# Mutating a helical minibinder against a putative glycosyl hydrolase

The target is a putative secreted glycosyl hydrolase from Gammaproteobacteria, possibly a single domain of the full protein. The site combines a strand and loops near its N-terminus with a helix and an adjoining loop near its C-terminus.

Target sequence: MADYTEGLANANRFEPGIITAGQPTAAQLEAAQAQGVKTVVNLRSDGEMKDFDEAALVKKTGMNYVHIPVAGPNDINEANARLLDEALVPGALPALVHCGSANRVGALIAYRARFIQHKNDHESMGLGIVAGLDPDGSLLDAVAQKIG

The binder has 67 residues and meets this site with two helices.

Starting binder sequence: MSGEERRTLEMLAGILDRRLKYLGKLFVKTMEKAAESGSDEHRRDLIDDYLEAVEIAFRLVGEVAEQ

Modelled complex:
């Protein structure tokens, strides 16, 4: 049986029980539920075009749906990092954390590592990059500035 | 090699690519700061800090690979 992450955009095995990725399809979300995923965290902002109603689909499957909109650097902040941290408690795993390309996921994970988990700046940036933070993306400098 | 194994290797390769790009950008910033420094001690500290970033980056890729 194919892993639900087959074909999943920019997927990373960030930590045991936590996959980070870009936008899953409806079929990939259904496969995730079938393979034991408990929580879907979506960082896409309100108003971003989507091909389907993700919240309705995830709730229909019985998975927990957590929406933490990140539109830009100002949304990489302590409040949102805390919401992400709460969404990833052990009882909520396995989890899928996604945005459009995983870039915003990586950014918020870096911030969480630095300011919620109290890791140093290099480890925090490293964890963000594992999770999908794009070194050529628009968020890299902003995140590095906040963490540094 | 199975399809699952190939997907895992491709994911790890993607992480390595992002790491190398980041470390390259950080290297340039580090060398710019070192060129502006008037102190051999400060230049050494900057280089040591960069080498720590390199070590951490490769340790984190190894931890993902062990999953």
């Amino acid at each position: 049986m194919a892993d639900y992450t087959e074909g999943l955009a920019n997927a990373n095995r960030f930590e045991p029980g936590i996959i980070t990725a870009g936008q899953p399809t409806a079929a990939q979300l259904e496969a995730a539920q079938a393979q034991g995923v408990k929580t879907v965290v979506n960082l896409r902002s309100d108003g971003e075009m989507k091909d389907f109603d993700e919240a309705a689909l995830v709730k229909k499957t019985g998975m927990n749906y957590v929406h933490i909109p990140v539109a830009g650097p100002n949304d990489i902040n302590e409040a949102n990092a805390r919401l992400l941290d709460e969404a990833l408690v052990p009882g909520a795993l396995p989890a899928l954390v996604h945005c459009g390309s995983a870039n915003r996921v990586g950014a918020l994970i870096a911030y969480r590592a630095r300011f919620i988990q109290h890791k140093n700046d290099h480890e925090s940036m490293g964890l963000g990059i594992v999770a999908g933070l794009d070194p050529d993306g628009s968020l890299l400098d902003a995140v590095a500035q906040k963490i540094g | 090699m199975s399809g699952e194994e190939r997907r895992t290797l491709e994911m790890l390769a993607g992480i390595l690519d992002r790491r190398l790009k980041y470390l390259g950008k950080l290297f340039v910033k580090t060398m710019e700061k070192a060129a502006e420094s008037g102190s051999d001690e400060h230049r050494r500290d900057l280089i040591d800090d960069y080498l720590e970033a390199v070590e951490i980056a490769f340790r984190l890729v190894g931890e993902v690979a062990e999953q």

All effects on binding are estimated from computed structures, and neither has been checked by experiment. Each design mutates the parent, meaning the best binder up to that point.

## 1. What does T8K do to binding?

Prediction: T8K is predicted to improve binding greatly. On the binder's first helix, Thr8 hydrogen-bonds to target Arg13, whereas Lys8 finds no lasting partner. The contacts do not explain the gain. This design becomes the parent.

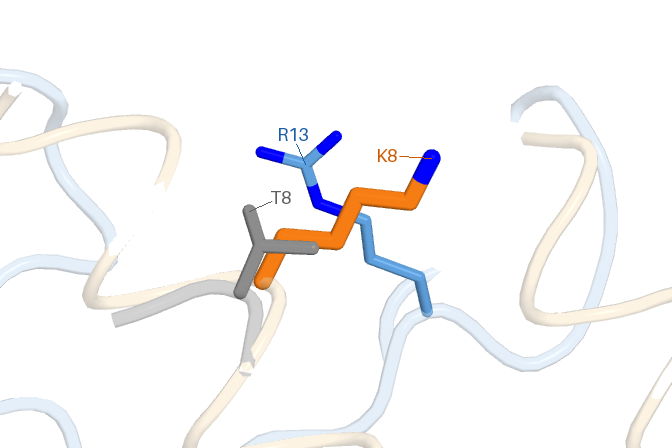
Close-up of T8K beside target Arg13, with the old side chain gray, the new one orange and the target blue. Only one of the repeated predictions is pictured each time, with dashes for its possible hydrogen bonds; the description keeps to bonds found in a majority of the models.

## 2. How does the binder fare with K25Y?

Prediction: K25Y is expected to impair binding severely. Binder Lys25, on the first helix, rests against target Pro135 and forms a salt bridge with Asp136. Tyrosine instead meets target Leu140 and hydrogen-bonds to Asp141, while binder Gln67 loses touch with target Pro16. The new contacts apparently cannot replace the charge pair, and Lys25 stays.

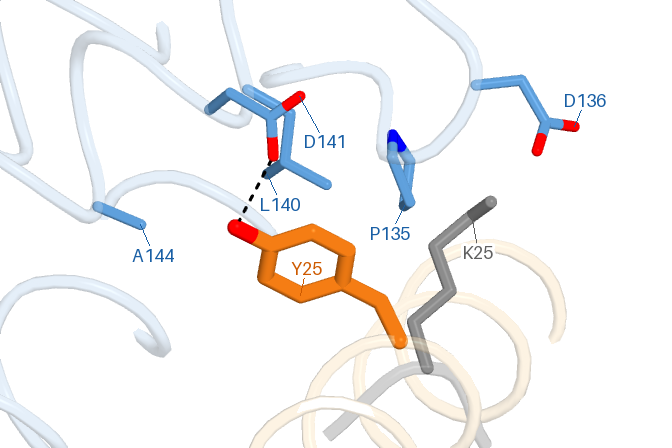
K25Y with target Pro135, Asp136, Leu140 and Asp141.

## 3. What happens with R7E, R19K and Q67H together?

Prediction: The three are predicted to improve binding. On the first helix, Glu7 gives up arginine's salt bridge to target Glu6, while Lys19 keeps a hydrogen bond to the backbone of target Gly126 and adds packing against Ile129. At the binder's tail, His67 still lies against target Glu15 and Pro16 but loses the backbone hydrogen bonds to Arg13 and Phe14. No single mutation can be credited, and all three enter the parent.

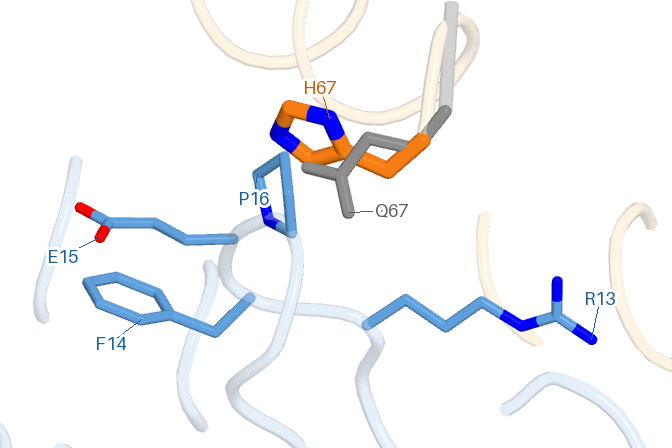
Q67H with target Arg13, Phe14, Glu15 and Pro16.

## 4. What is the effect of K29R with D49Y?

Prediction: Modeled binding is greatly impaired. Asp49, on the binder's second helix, hydrogen-bonds to target His122. Tyrosine loses those bonds and spreads over target His122, Met125, Leu140 and Ala144. On the first helix, Arg29 trades lysine's salt bridge with target Asp141 for bridges to Asp134 and Asp136. The binder docks differently, perhaps to accommodate the ring, though either mutation could be responsible. Neither is kept.

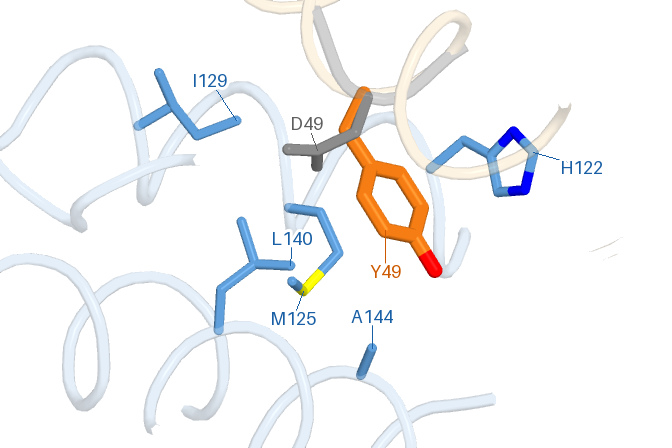
D49Y with target His122, Met125, Leu140 and Ala144, the old binder overlaid on the new pose.

## 5. How do K19R and D49E affect binding?

Prediction: This pair is predicted to impair binding sharply, although both charges are preserved. Binder Arg19 loses lysine's hydrogen bond to target Gly126 and only grazes Ile129 and Val130. Binder Glu49 still touches target His122 but no longer hydrogen-bonds to it, and sits near the like charge of target Asp121. One extra methylene may misplace the carboxylate, but its effect is not isolated. The parent stands.

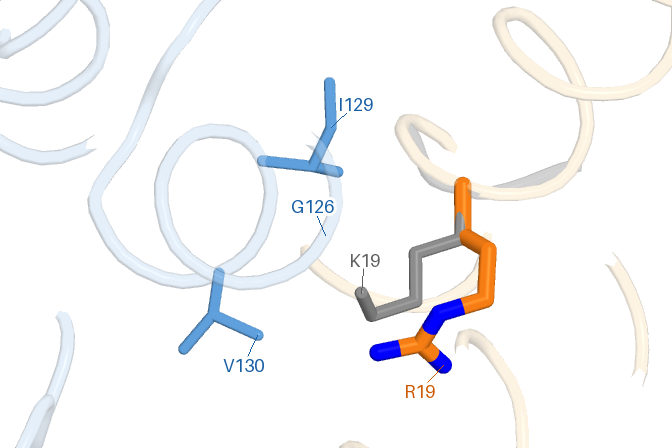
K19R with target Gly126, Ile129 and Val130.

## 6. What follows from M11L, Y22L and I56L?

Prediction: Together they are expected to impair binding greatly. In the parent, binder Met11 lies against target Asn12 and Arg13, binder Tyr22 covers target Met125, Ile129 and Leu140, and Ile56 on the second helix meets target His122 and Glu123. The variant cannot be docked reliably, so its contacts are unknown. Side-chain shape may matter beyond hydrophobicity at one or more of these positions. All three mutations are dropped.

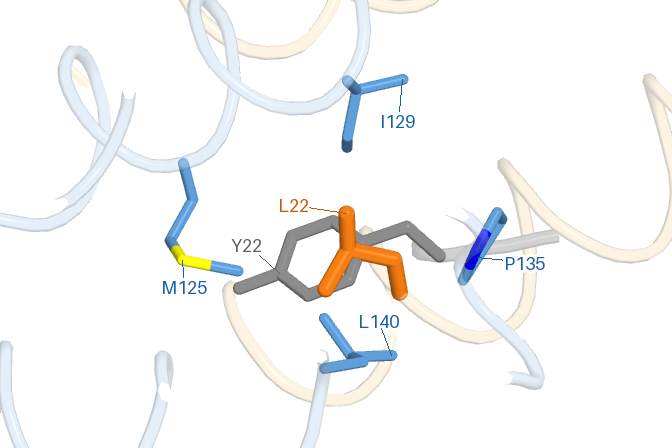
Y22L with target Met125, Ile129, Pro135 and Leu140.

## 7. What does K25E change?

Prediction: K25E strongly impairs predicted binding. Binder Lys25 hydrogen-bonds to the backbone of target Pro135 and pairs with Asp136, while glutamate holds no stable contact. The binder shifts, and its Asp49 loses a backbone hydrogen bond to target His122. Repulsion from target Asp136 is plausible, and together with K25Y this suggests that the position needs its positive charge. Lys25 is retained.

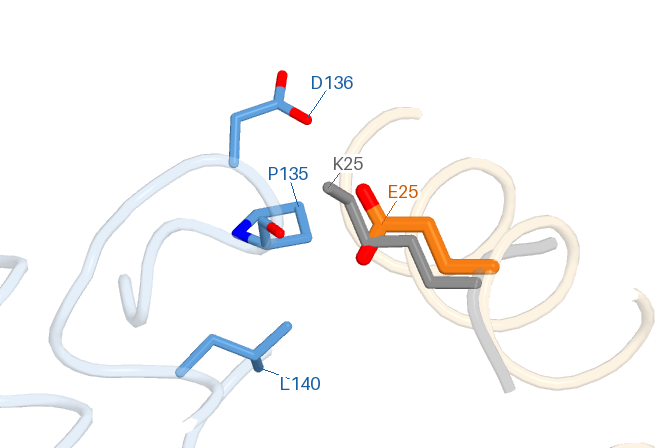
K25E with target Pro135, Asp136 and Leu140.

## 8. How does a design with R18Y and A53I compare?

Prediction: The combination is predicted to impair binding severely. Arg18, midway along the binder's first helix, hydrogen-bonds to target Asn12 and the backbones of Ile129 and Val130, linking both parts of the site. Ala53, on the second helix, fits against target His122. No trustworthy placement emerges for the variant. Tyrosine probably cannot reproduce arginine's several bonds, and isoleucine may crowd the histidine, but the effects cannot be separated. The parent is unchanged.

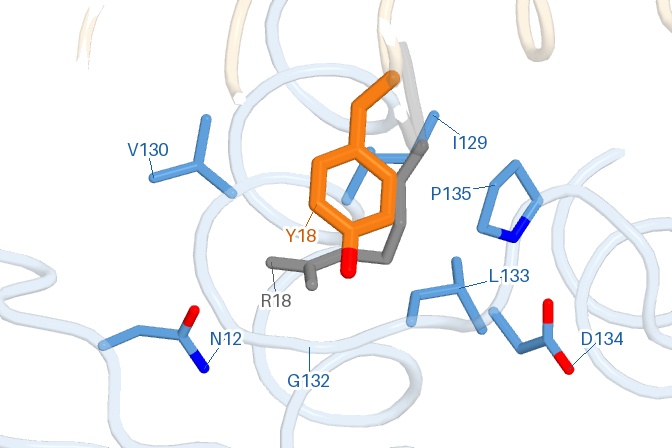
R18Y with target Asn12, Ile129, Val130 and Pro135.

## 9. What does Y22M do on its own?

Prediction: Y22M is expected to impair this parent's binding greatly. The ring of binder Tyr22 covers a hydrophobic patch of target Met125, Ile129 and Leu140, and with methionine the binder's position becomes uncertain. A slimmer, more flexible side chain may anchor this particular sequence too loosely. Tyr22 stays.

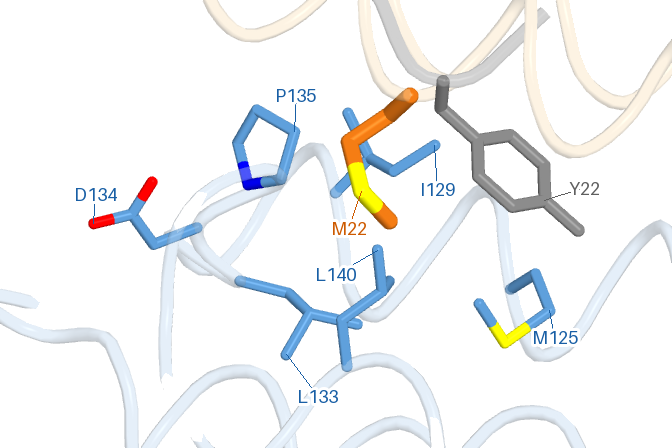
Y22M with target Met125, Ile129, Pro135 and Leu140.

## 10. How does binding respond to L26K?

Prediction: Computed binding is heavily impaired. Leucine and lysine alike only brush target His122 from this first-helix position, but contacts change elsewhere. Binder Lys19 loses its hydrogen bond to target Gly126, and target His122 loses a backbone hydrogen bond with binder Asp49 and packing with Ala53. Binder Glu7 and Met11 gain contacts with target Glu6 and Thr5, respectively. The added charge may unsettle the fit around the histidine, and the mutation is discarded.

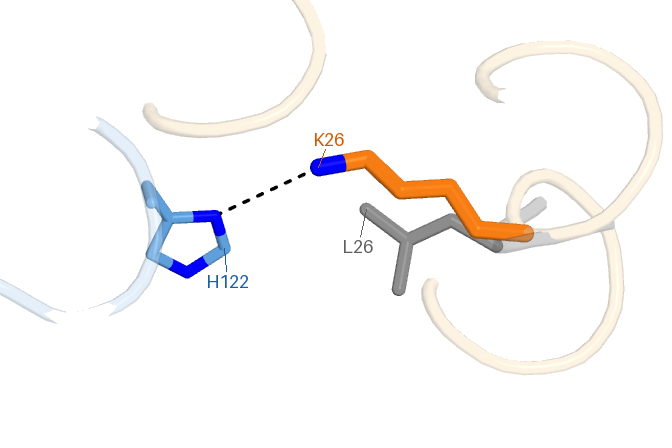
L26K with target His122.

## 11. What comes of I15R, K29R and E52L?

Prediction: These mutations are predicted to impair binding greatly. In the parent, Ile15 on the first helix rests on target Val130, binder Lys29 pairs with target Asp141, and Glu52 on the second helix skims target Asn120 and His122. The variant yields no dependable complex. Putting charged arginine into a hydrophobic contact is a plausible cause, though the other two may contribute. None is carried forward.

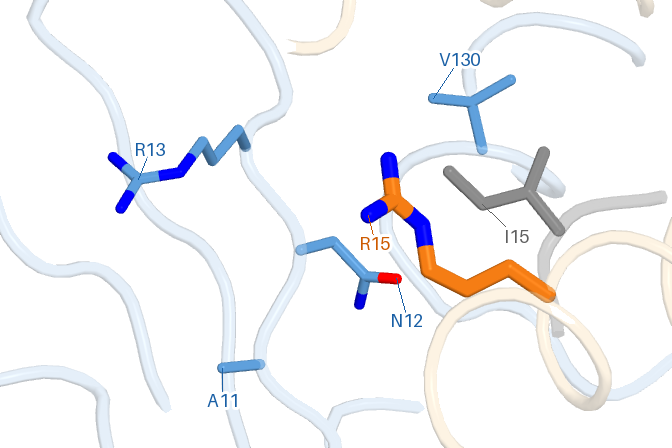
I15R with target Ala11, Asn12, Arg13 and Val130.

## 12. What is the effect of D48E?

Prediction: D48E leaves predicted binding about the same. Neither acid makes a persistent target contact from this second-helix position, which probably explains why the extra length is tolerated. The parent keeps Asp48.

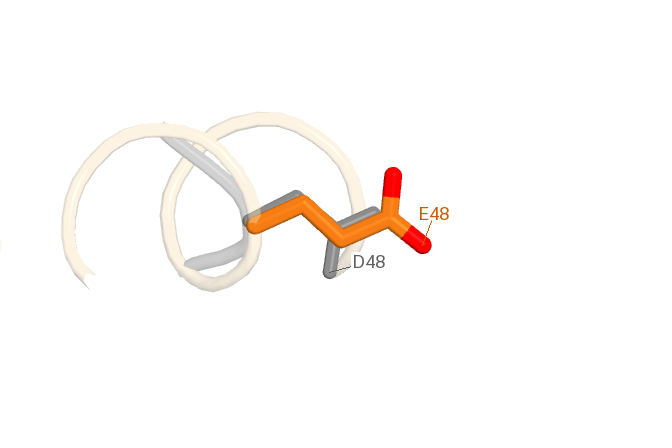
D48E, with no target residue near enough to be drawn.

## 13. How does the binder fare with A53I and I56M?

Prediction: The pair is expected to impair binding severely. Binder Ala53 and Ile56, one helical turn apart, both touch target His122, and Ile56 also reaches target Glu123. The variant cannot be placed with confidence. A53I also appears in design 8, which suggests limited room beside the histidine, although it is never tested alone. Both mutations are dropped.

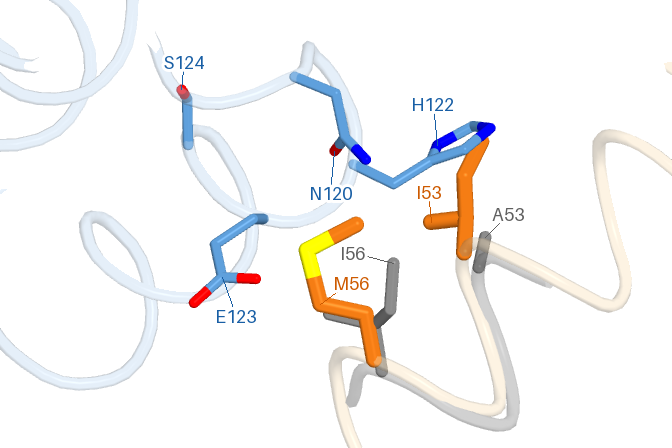
A53I and I56M with target Asn120, His122, Glu123 and Ser124, the variant overlaid on the parent's pose.

## 14. What happens with K19Q and H67Q?

Prediction: The two are predicted to improve binding. Binder Gln19 preserves lysine's hydrogen bond to target Gly126 and its packing against Ile129, now without a charge. Binder Gln67 regains a hydrogen bond to the backbone of target Arg13 while staying against Glu15 and Pro16. Binder Val64 also switches from target Val130 to Arg13. Neutral amides suit exposed backbone groups, and either glutamine could supply the gain. Both enter the parent.

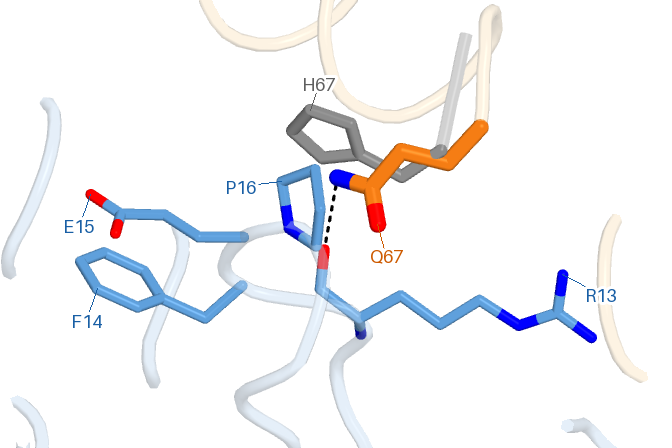
H67Q with target Arg13, Phe14, Glu15 and Pro16.

## 15. What does Y22M do in this parent?

Prediction: Here Y22M leaves modeled binding essentially unchanged. Binder Met22 keeps tyrosine's contacts with target Met125 and Ile129 but loses Leu140. This parent differs from that of design 9 only by Gln19 and Gln67, so those residues may steady the interface enough to tolerate losing the ring. With no gain, Tyr22 is retained.

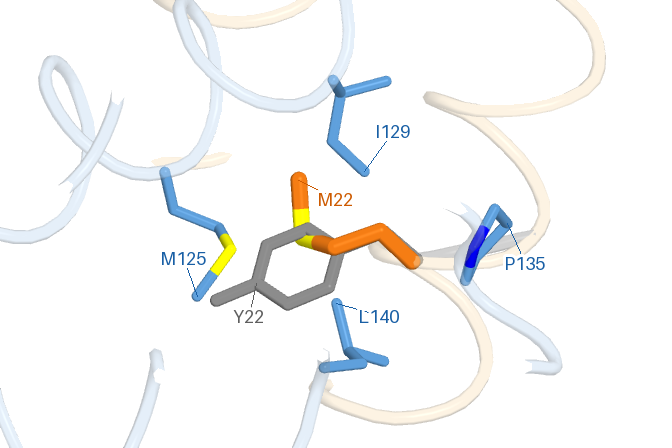
Y22M beside target Met125, Ile129, Pro135 and Leu140.

## 16. How do E7R and L26S affect binding?

Prediction: Little change in binding is expected. Binder Arg7 forms a salt bridge with target Glu6 in place of glutamate's hydrogen bond to the backbone of target Gly7. Binder Ser26 loses leucine's faint contact with target His122. Elsewhere, binder Gln67 gains packing against target Arg13, and binder Met11 loses target Ala11. These exchanges may be minor or may cancel, and the parent stands.

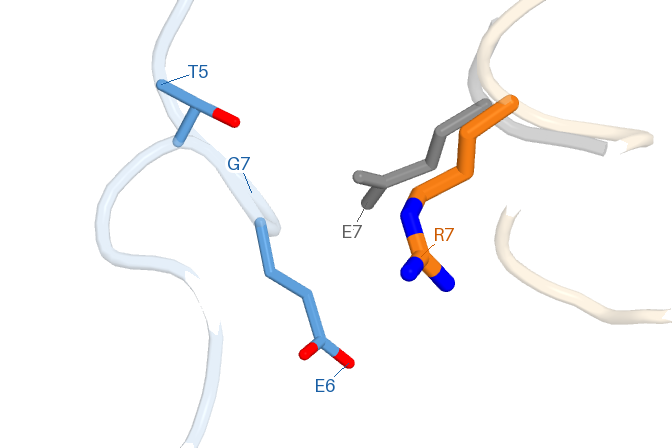
E7R with target Thr5, Glu6 and Gly7.

## 17. What does E7Y change?

Prediction: E7Y is predicted to leave binding much as it is. Binder Tyr7 still touches target Glu6, adds packing against Thr5, and hydrogen-bonds to the backbone of target Thr5 instead of Gly7. This edge of the interface seems to accept quite different side chains. The parent keeps Glu7.

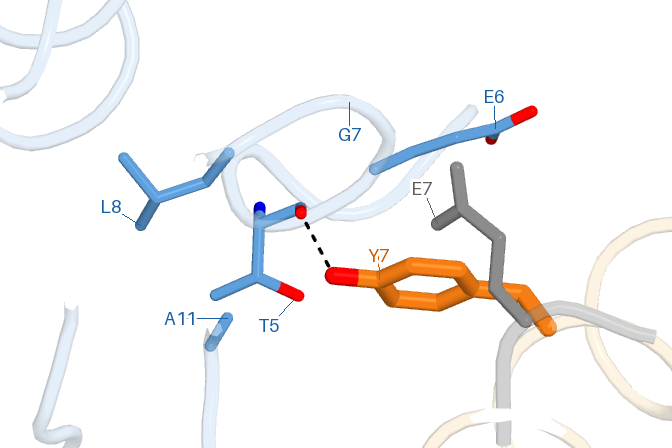
E7Y with target Thr5, Glu6 and Gly7.

## Which design is best overall?

Design 14 is the best, with predicted binding greatly improved over the start and a confidently modeled interface. Its net mutations are R7E, T8K and R19Q, since position 67 returns to glutamine.

Final binder sequence: MSGEEREKLEMLAGILDRQLKYLGKLFVKTMEKAAESGSDEHRRDLIDDYLEAVEIAFRLVGEVAEQ

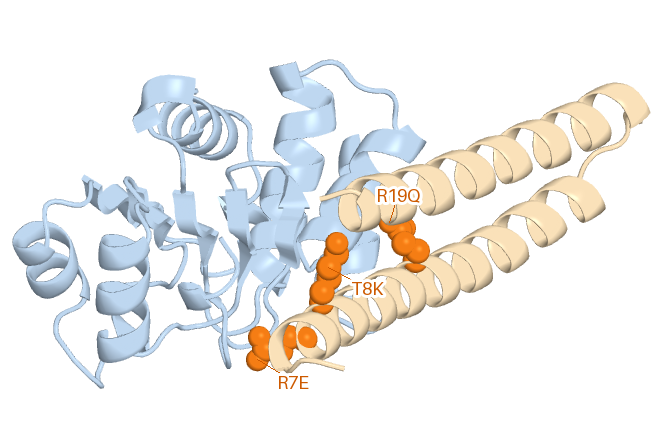
The whole final complex, with the target pale blue, the binder pale orange and the side chains that differ from the start as orange spheres.

## What does this target want from a binder?

On the binder's first helix, the predictions favor positive side chains facing the target's acids: Lys21 and especially Lys25 at target Asp136, and Lys29 at target Asp141. They also favor hydrogen-bond donors toward the target's backbone, supplied by binder Arg18, Gln19 and, at the tail, Gln67. Binder Met11, Ile15 and Tyr22 provide packing, with methionine tolerated at 22 only in the parent carrying both glutamines. Lysine is strongly favored over threonine at binder position 8, despite the nearby positive charge of target Arg13.

On the second helix, the favored designs surround target His122 with a short hydrogen-bonding Asp49, a small Ala53 and a branched Ile56, although the evidence comes from combined mutations. Binder Arg59 pairs with target Glu123, and binder Leu60 and Val64 add packing, but none of the three is varied.

Binder positions 7 and 48 appear tolerant. The predictions argue against tyrosine or glutamate at 25 and lysine at 26, and more tentatively against a charge at 15, the loss of Arg18, or larger side chains at 49 and 53.